The target is a VOC domain-containing protein. The site the nanobody faces combines a patch of β-strands with several loops, one of them near the C-terminal end.

Target sequence: MTGTTGSTGSTNAGPANPGSGPVGALGTVAFDCPDPRALGEFYAAVLGGKLAIDDDEADWVDLHLDGGRRLSFQQAQDWAPPTWPGGDRPQQAHVDVEVPDLDAAEKRVLALGARKTEYQPGTTFRVFLDPVGHPFCLCAC

Starting nanobody (VHH): QLQLVESGGGLVQAGGSMRLSCAASRNIGKYNMGWHRQAPGKQRELVAKIGKDIADYADSVKGRFTISRDNTKNTVYLQMNSLKVEDTAVYYCAAIGPGSWNQYWGQGTQVTVSS

This is the structural model for those sequences.
């Protein structure tokens, strides 16, 4: 994926070309969760792609998306979801899901087990919790 | 950082009208803008919001309040008609960008509706 600005092709650069360019390429963004398979299946239904599951008790699951992109799901002990809006465990990162029609997409994610938050501060996006409590957005951005 | 300053609040009799303004320190064209209010002893509530050109309102103010924006002046307005005593609150302007969770808040302006 050349557009991701991951690795640089500095193969023939000797010692005289030190340290320019990115350090590496993005591999994945991983979510902590209590059940990697279940959460992976949710995001596969939302985003498409292919799940890579080694066995039923896998503590790591990859979701391979188009364009070589990847999301991953890592088992966390003592899981507690982030809070939103605000609260004791503020969100640190979230997924934006670009959709052509917010109303249609909302119905679909609710049927898949997402929950809509009461606080909705915008009209170009809507905030939901995934089945384990991670906030994510549906965006007409 | 984006700064928001509300103005236009004050005392008004029930049934009256009032217009609040929110001046932003820089371009707000990409922001979703909103008005919240907080009455004494109550939680802050969102009363009106506007994205690019679509607005939405809390049920308690629908038909009475109108949010609008003038991006050339970096300003958001709240026109409040048919005011009720229950509308008495500190009104806050808020901004949030697309795909962003950072919310910027003004200091608030008091609206007092007397019977």
């Amino acid at each position: 994926m050349t557009g991701t600005t991951g690795s640089t092709g500095s193969t023939n650069a000797g010692p005289a070309n030190p340290g320019s360019g990115p350090v590496g390429a993005l591999g994945t963004v991983a979510f902590d969760c209590p059940d990697p398979r279940a959460l992976g299946e949710f995001y596969a239904a939302v985003l498409g792609g292919k799940l890579a599951i080694d066995d039923d008790e896998a503590d790591w699951v990859d979701l391979h998306l188009d364009g070589g992109r990847r999301l991953s799901f890592q088992q966390a002990q003592d899981w507690a979801p982030p809070t939103w809006p605000g609260g004791d465990r503020p969100q640190q990162a979230h997924v934006d899901v670009e959709v052509p029609d917010l109303d249609a997409a909302e119905k679909r994610v609710l049927a898949l087990g997402a929950r809509k938050t009461e606080y909705q501060p915008g009209t170009t996006f809507r905030v939901f919790l995934d089945p384990v409590g991670h906030p994510f957005c549906l965006c007409a951005c | 950082q984006l700064q928001l300053v509300e103005s236009g609040g004050g005392l008004v009799q029930a049934g009256g009208s009032m217009r609040l303004s929110c001046a932003a320190s820089r371009n707000i064209g990409k922001y979703n803008m909103g008005w919240h209010r907080q009455a004494p002893g109550k939680q802050r509530e969102l009363v009106a919001k506007i994205g690019k050109d679509i607005a939405d309102y809390a049920d308690s103010v629908k038909g009475r309040f109108t949010i609008s924006r003038d991006n050339t002046k970096n300003t958001v307005y709240l026109q409040m008609n048919s005011l009720k005593v229950e509308d008495t609150a500190v009104y806050y302007c808020a901004a949030i960008g697309p795909g962003s969770w950072n919310q910027y808040w003004g200091q608030g302006t008091q609206v007092t509706v007397s019977s």

All structures and binding effects here are computed, not measured. Residues are numbered sequentially along each chain, not by an antibody scheme.

In the starting model, the target's Y119–T124 loop meets binder N32 in CDR1, K49, G51 and I54 in CDR2, H36 in the framework, and I96 and Q103 in CDR3. Binder W101, also in CDR3, covers a patch formed by target W84, Q91, H94, V127, P135 and C137. Each candidate is built on and compared with the incumbent, the best design so far.

G97->L, in CDR3, is predicted to improve binding and is carried forward. Leucine, like the glycine before it, only grazes target F125. Binder W101 meanwhile gains packing against target G86 and P90 and loses it against H94, V127 and C137. Replacing a flexible glycine may reshape or stiffen the loop, but the contacts alone do not explain the gain.

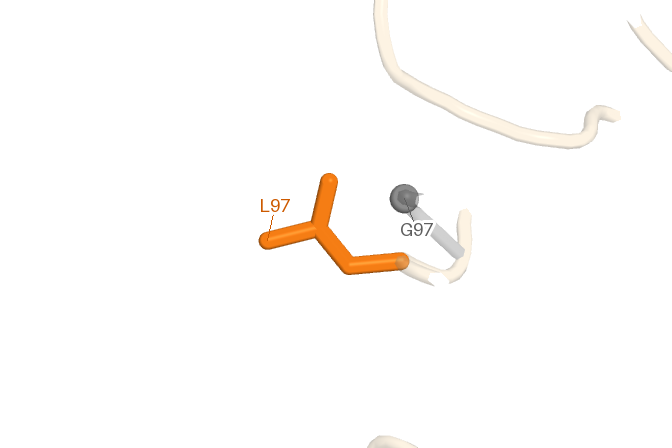
G97->L, with the old side chain gray and the new one orange; target residues, blue in other close-ups, are too distant to appear. Only one of the repeated predictions is pictured each time, with dashes for its possible hydrogen bonds; the text goes by what most predictions agree on, which may be fewer bonds.

The CDR3 substitution G99->E is predicted to destabilize the complex severely. The glycine backbone hydrogen-bonds to target Q91, whereas the glutamate candidate cannot be placed reliably on the target. A long acidic side chain may be too large here, and could be repelled by target D96.

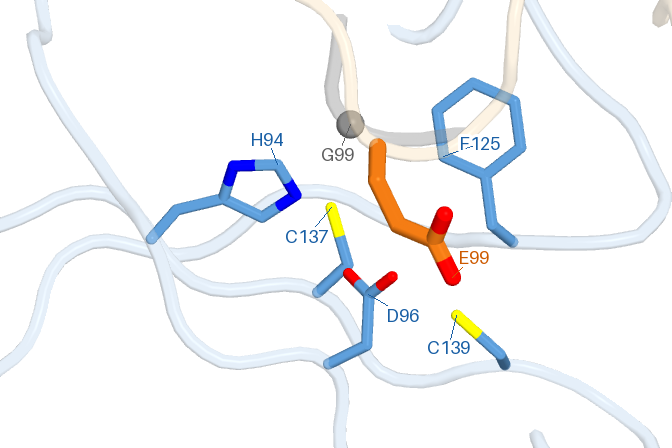
G99->E laid onto the incumbent's pose, with target H94, D96, F125, C137 and C139.

Together, G99->A + W101->L in CDR3 are predicted to stabilize the complex, and this candidate becomes the incumbent. The backbone hydrogen bond at binder position 99 moves from target Q91 to H94, and the alanine rests against target D96, C137 and C139. Binder L101 gives up the tryptophan's contacts with target G86 and P90, keeps W84 and Q91, reaches H94, V127, P135 and C137, and adds a backbone hydrogen bond to W84. Elsewhere, binder H36 and P98 lose their packing against target Y119 and F125, respectively. Compact nonpolar side chains seem to let CDR3 settle onto the strands, though neither substitution can be credited separately.

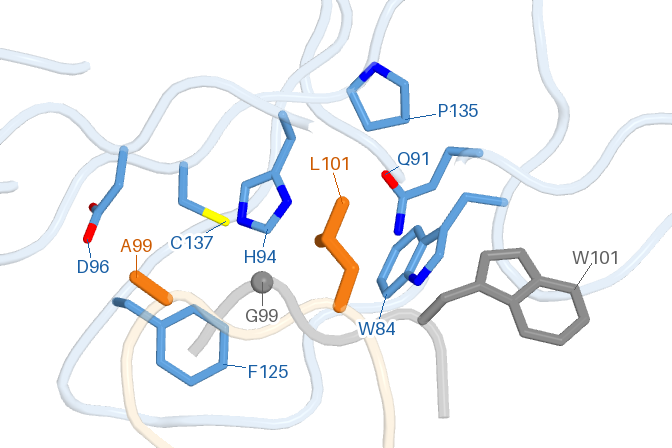
G99->A + W101->L, with target W84, Q91, H94, D96, F125, P135 and C137.

In CDR1, N32->H is predicted to impair binding sharply. The asparagine lies against target G122 and F125 and hydrogen-bonds to the backbone of T123 and T124, as well as to the T124 side chain. With histidine, no trustworthy arrangement of the complex emerges. A small amide that both donates and accepts hydrogen bonds probably fits this loop better than a ring does.

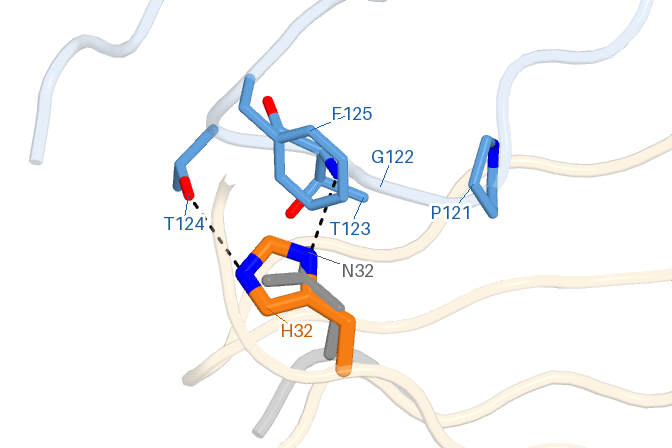
N32->H beside target residues P121 through F125.

G51->K, in CDR2, is predicted to destabilize the complex greatly. The glycine backbone hydrogen-bonds to target T123, and the lysine candidate has no dependable binding geometry. So close an approach of the main chain likely leaves little room for a long, charged side chain.

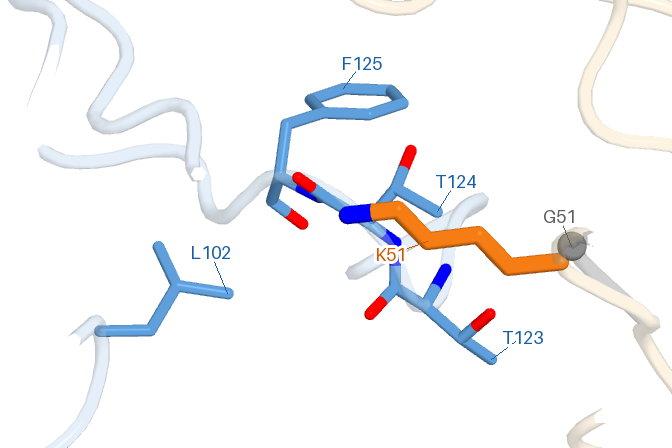
G51->K superimposed on the incumbent's pose, with target L102, T123, T124 and F125.

The CDR3 pair I96->F + Q103->Y is predicted to impair binding severely. In the incumbent, binder I96 sits against target P121 and F125, while binder Q103 both touches and hydrogen-bonds to target Y119. With the aromatic replacements, the nanobody's position becomes uncertain. Either ring could crowd the target loop, and their effects cannot be separated.

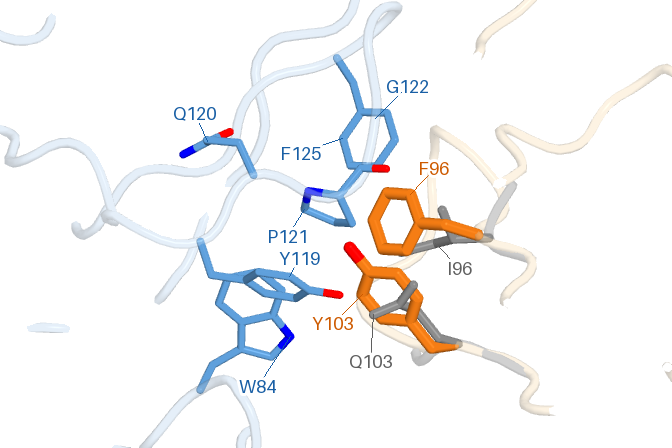
I96->F + Q103->Y laid onto the incumbent's pose, with target W84, Y119 through G122, and F125.

Combining CDR1 and CDR3 substitutions, N32->H + I96->V is predicted to destabilize the complex strongly. Valine retains the contacts with target P121 and F125. Histidine lies along target G122 through F125 but lacks the asparagine's hydrogen bond to the T124 backbone, and binder G51 and I54 lose their backbone bonds to target T123. Binder A99 trades target D96 for F125, and binder H36 regains packing with target Y119. Given its result alone, histidine is the likelier cause, perhaps because it pushes the target loop away from CDR2.

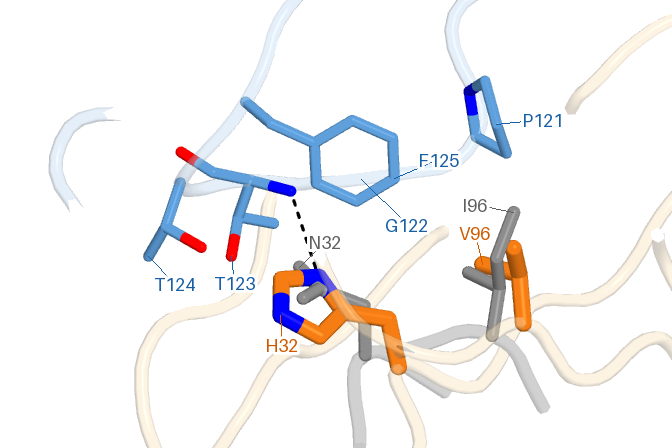
N32->H + I96->V, with target residues P121 through F125.

A candidate carrying G51->Y in CDR2 is predicted to impair binding greatly. Glycine's backbone bond to target T123 gives way to a complex too uncertain to interpret. Tyrosine and lysine differ in chemistry but fare alike, which points to bulk, or to a backbone shape that favors glycine, more than to charge.

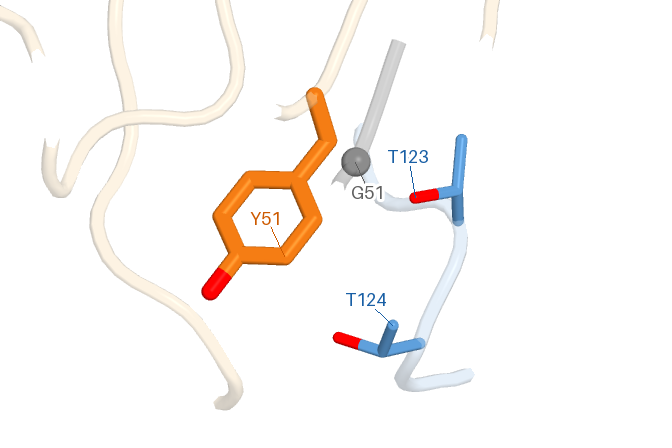
G51->Y next to target T123 and T124.

D56->I, in CDR2, is predicted to destabilize the complex. The aspartate hardly reaches target T123, whereas isoleucine packs against it. Binder N32 gains a hydrogen bond to that threonine and binder H36 gains packing with target Y119, but binder I54 loses its backbone bond to target T123. The added contact apparently does not make up for losing that bond or the aspartate's polarity.

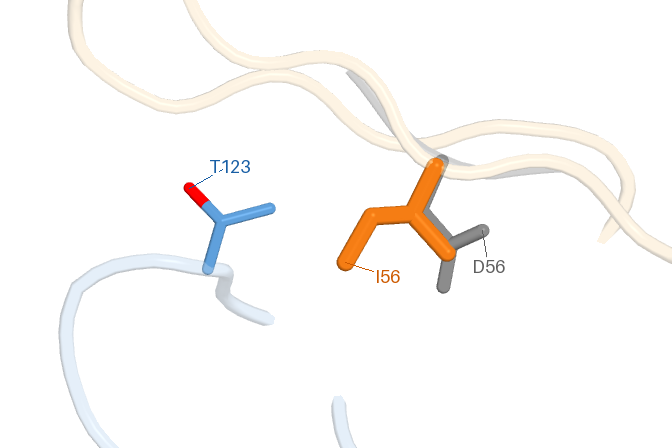
D56->I next to target T123.

In CDR3, S100->L is predicted to impair binding. Neither residue does much at the interface: serine brushes target H94 and F125, and leucine brushes Q91 and H94. The neighboring binder A99, however, loses its packing against target D96, C137 and C139, while binder P98 regains target F125. The larger side chain may shift the loop and lift the alanine from its seat.

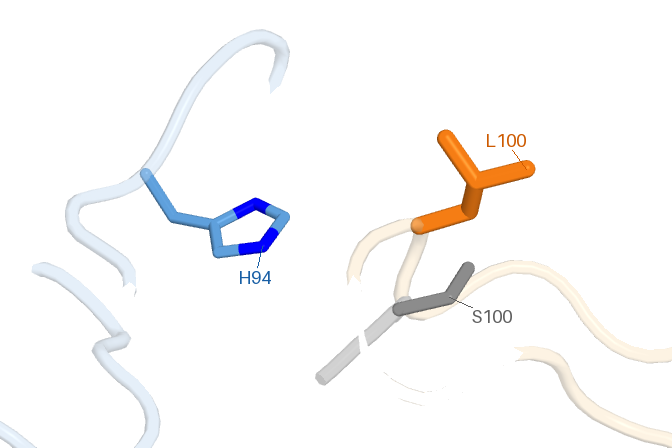
S100->L near target H94.

The CDR2 substitution K52->G is predicted to stabilize the complex and joins the incumbent. Both lysine and glycine make only marginal contact with target T124. The changes lie nearby, where binder N32 adds a hydrogen bond to target T123 and binder I54 now packs against the same threonine. Removing the side chain, or freeing the backbone, may let these neighbors close more snugly around the target loop.

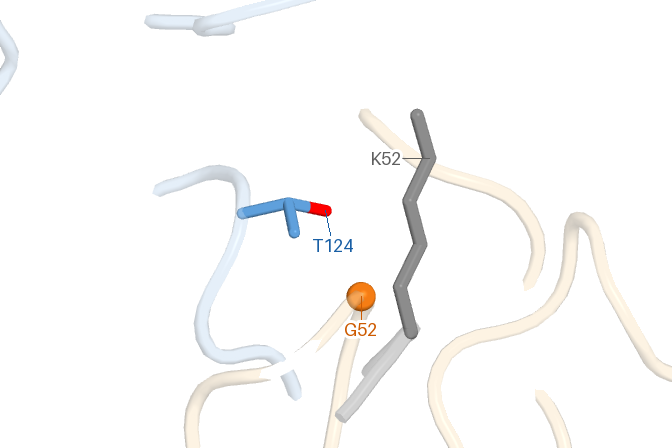
K52->G near target T124.

N32->L, in CDR1, is predicted to impair binding drastically. The incumbent's asparagine hydrogen-bonds to both backbone and side chain of target T123 and T124, while the leucine candidate yields no convincing placement. Leucine is similar in size but its side chain cannot form hydrogen bonds. Taken with histidine, this suggests that the position needs both polarity and a compact shape.

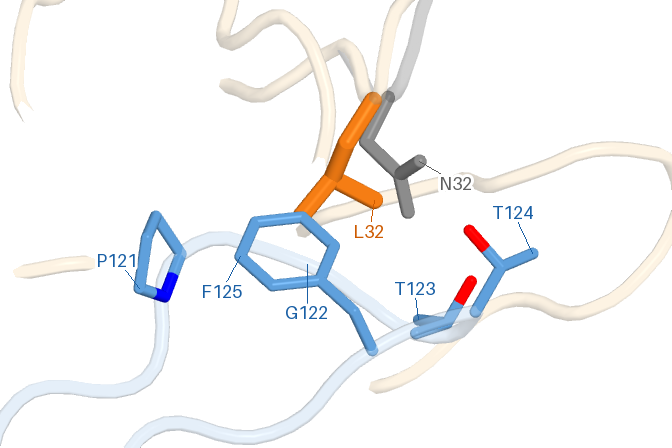
N32->L overlaid on the incumbent's pose, with target residues P121 through F125.

Making G51->T in CDR2 is predicted to destabilize the complex severely. The model no longer settles on a reliable orientation, so the fate of the backbone bond to target T123 is unknown. Threonine is much smaller than lysine or tyrosine, yet even its short, branched side chain seems more than this position can accommodate.

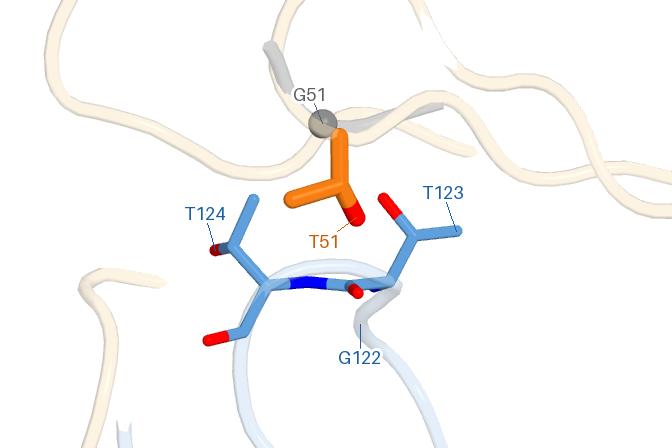
G51->T laid onto the incumbent's pose, with target G122, T123 and T124.

G51->A + L101->V, spanning CDR2 and CDR3, is predicted to impair binding strongly. It alters both the glycine bonded to target T123 and the leucine covering the patch around target W84 and V127, and the resulting contacts cannot be assigned with confidence. Alanine may share the difficulty of the other replacements for binder G51, and valine may be too short to span the patch. Neither is tested alone.

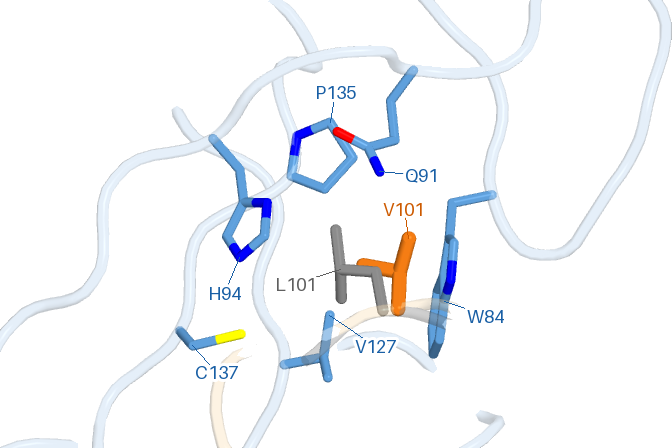
L101->V superimposed on the incumbent's pose, with target W84, Q91, H94, V127, P135 and C137.

The candidate with S100->R in CDR3 is predicted to destabilize the complex greatly. Serine only skims target F125, and arginine only skims H94 and F125, so the contacts do not account for the loss. As with leucine, a large side chain may be hard to fit into the loop between binder A99 and L101.

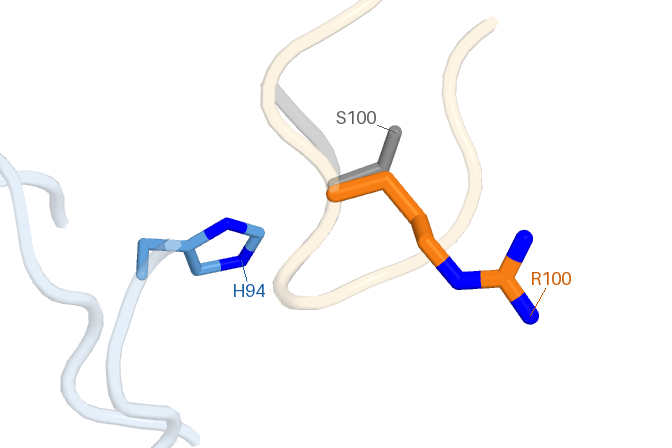
S100->R near target H94.

Within CDR2, I50->S + G52->Y is predicted to impair binding. Before and after, binder positions 50 and 52 have only glancing contact with target T123 and T124, respectively. Binder K49, however, loses a hydrogen bond to the backbone of target G122. Serine could remove nonpolar support for CDR2, or tyrosine could undo the benefit of glycine; the pair does not show which.

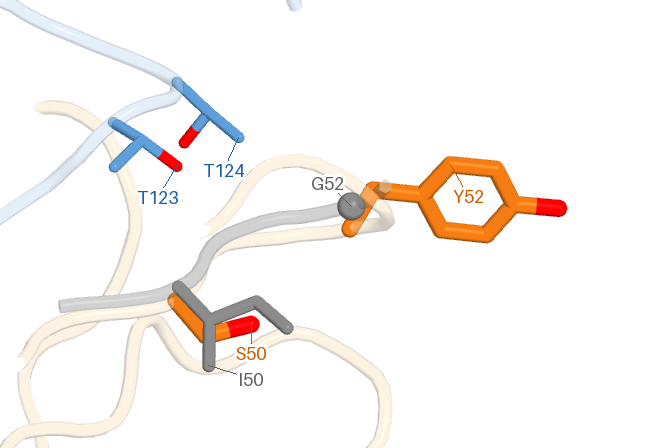
I50->S + G52->Y, with target T123 and T124.

The best design overall carries K52->G + G97->L + G99->A + W101->L. Relative to the start, this combination is predicted to improve binding greatly, and its modelled interface is moderately confident.

Final sequence: QLQLVESGGGLVQAGGSMRLSCAASRNIGKYNMGWHRQAPGKQRELVAKIGGDIADYADSVKGRFTISRDNTKNTVYLQMNSLKVEDTAVYYCAAILPASLNQYWGQGTQVTVSS

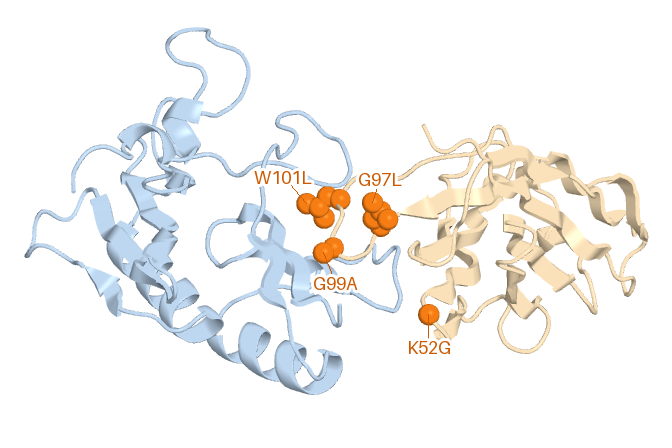
The whole final complex, with the target pale blue, the binder pale orange and side chains that differ from the start as orange spheres.

Against this target, the predictions favor a binder that holds the Y119–T124 loop with hydrogen bonds and covers the neighboring strands with compact nonpolar side chains. At the loop, they favor the small amide of binder N32 facing target T123 and T124, with glycine at binder position 51 and, less directly, at 52. Binder K49 bonds to the backbone of target Q120 and G122, binder I54 engages target T123, and binder H36, L46 and Q103 surround target Y119, although none of these supporting residues is varied alone.

In CDR3, the favored set is I96 against target P121 and F125, A99 against target D96, C137 and C139, and L101 across the patch around target W84, H94 and V127. Binder L97 and a small S100 are preferred despite making little contact. The predictions argue against histidine or leucine at binder position 32, replacing G51, isoleucine at 56, glutamate at 99, bulk at 100, and paired aromatics at 96 and 103. Extra packing is not expected to help when it costs backbone hydrogen bonds to target T123.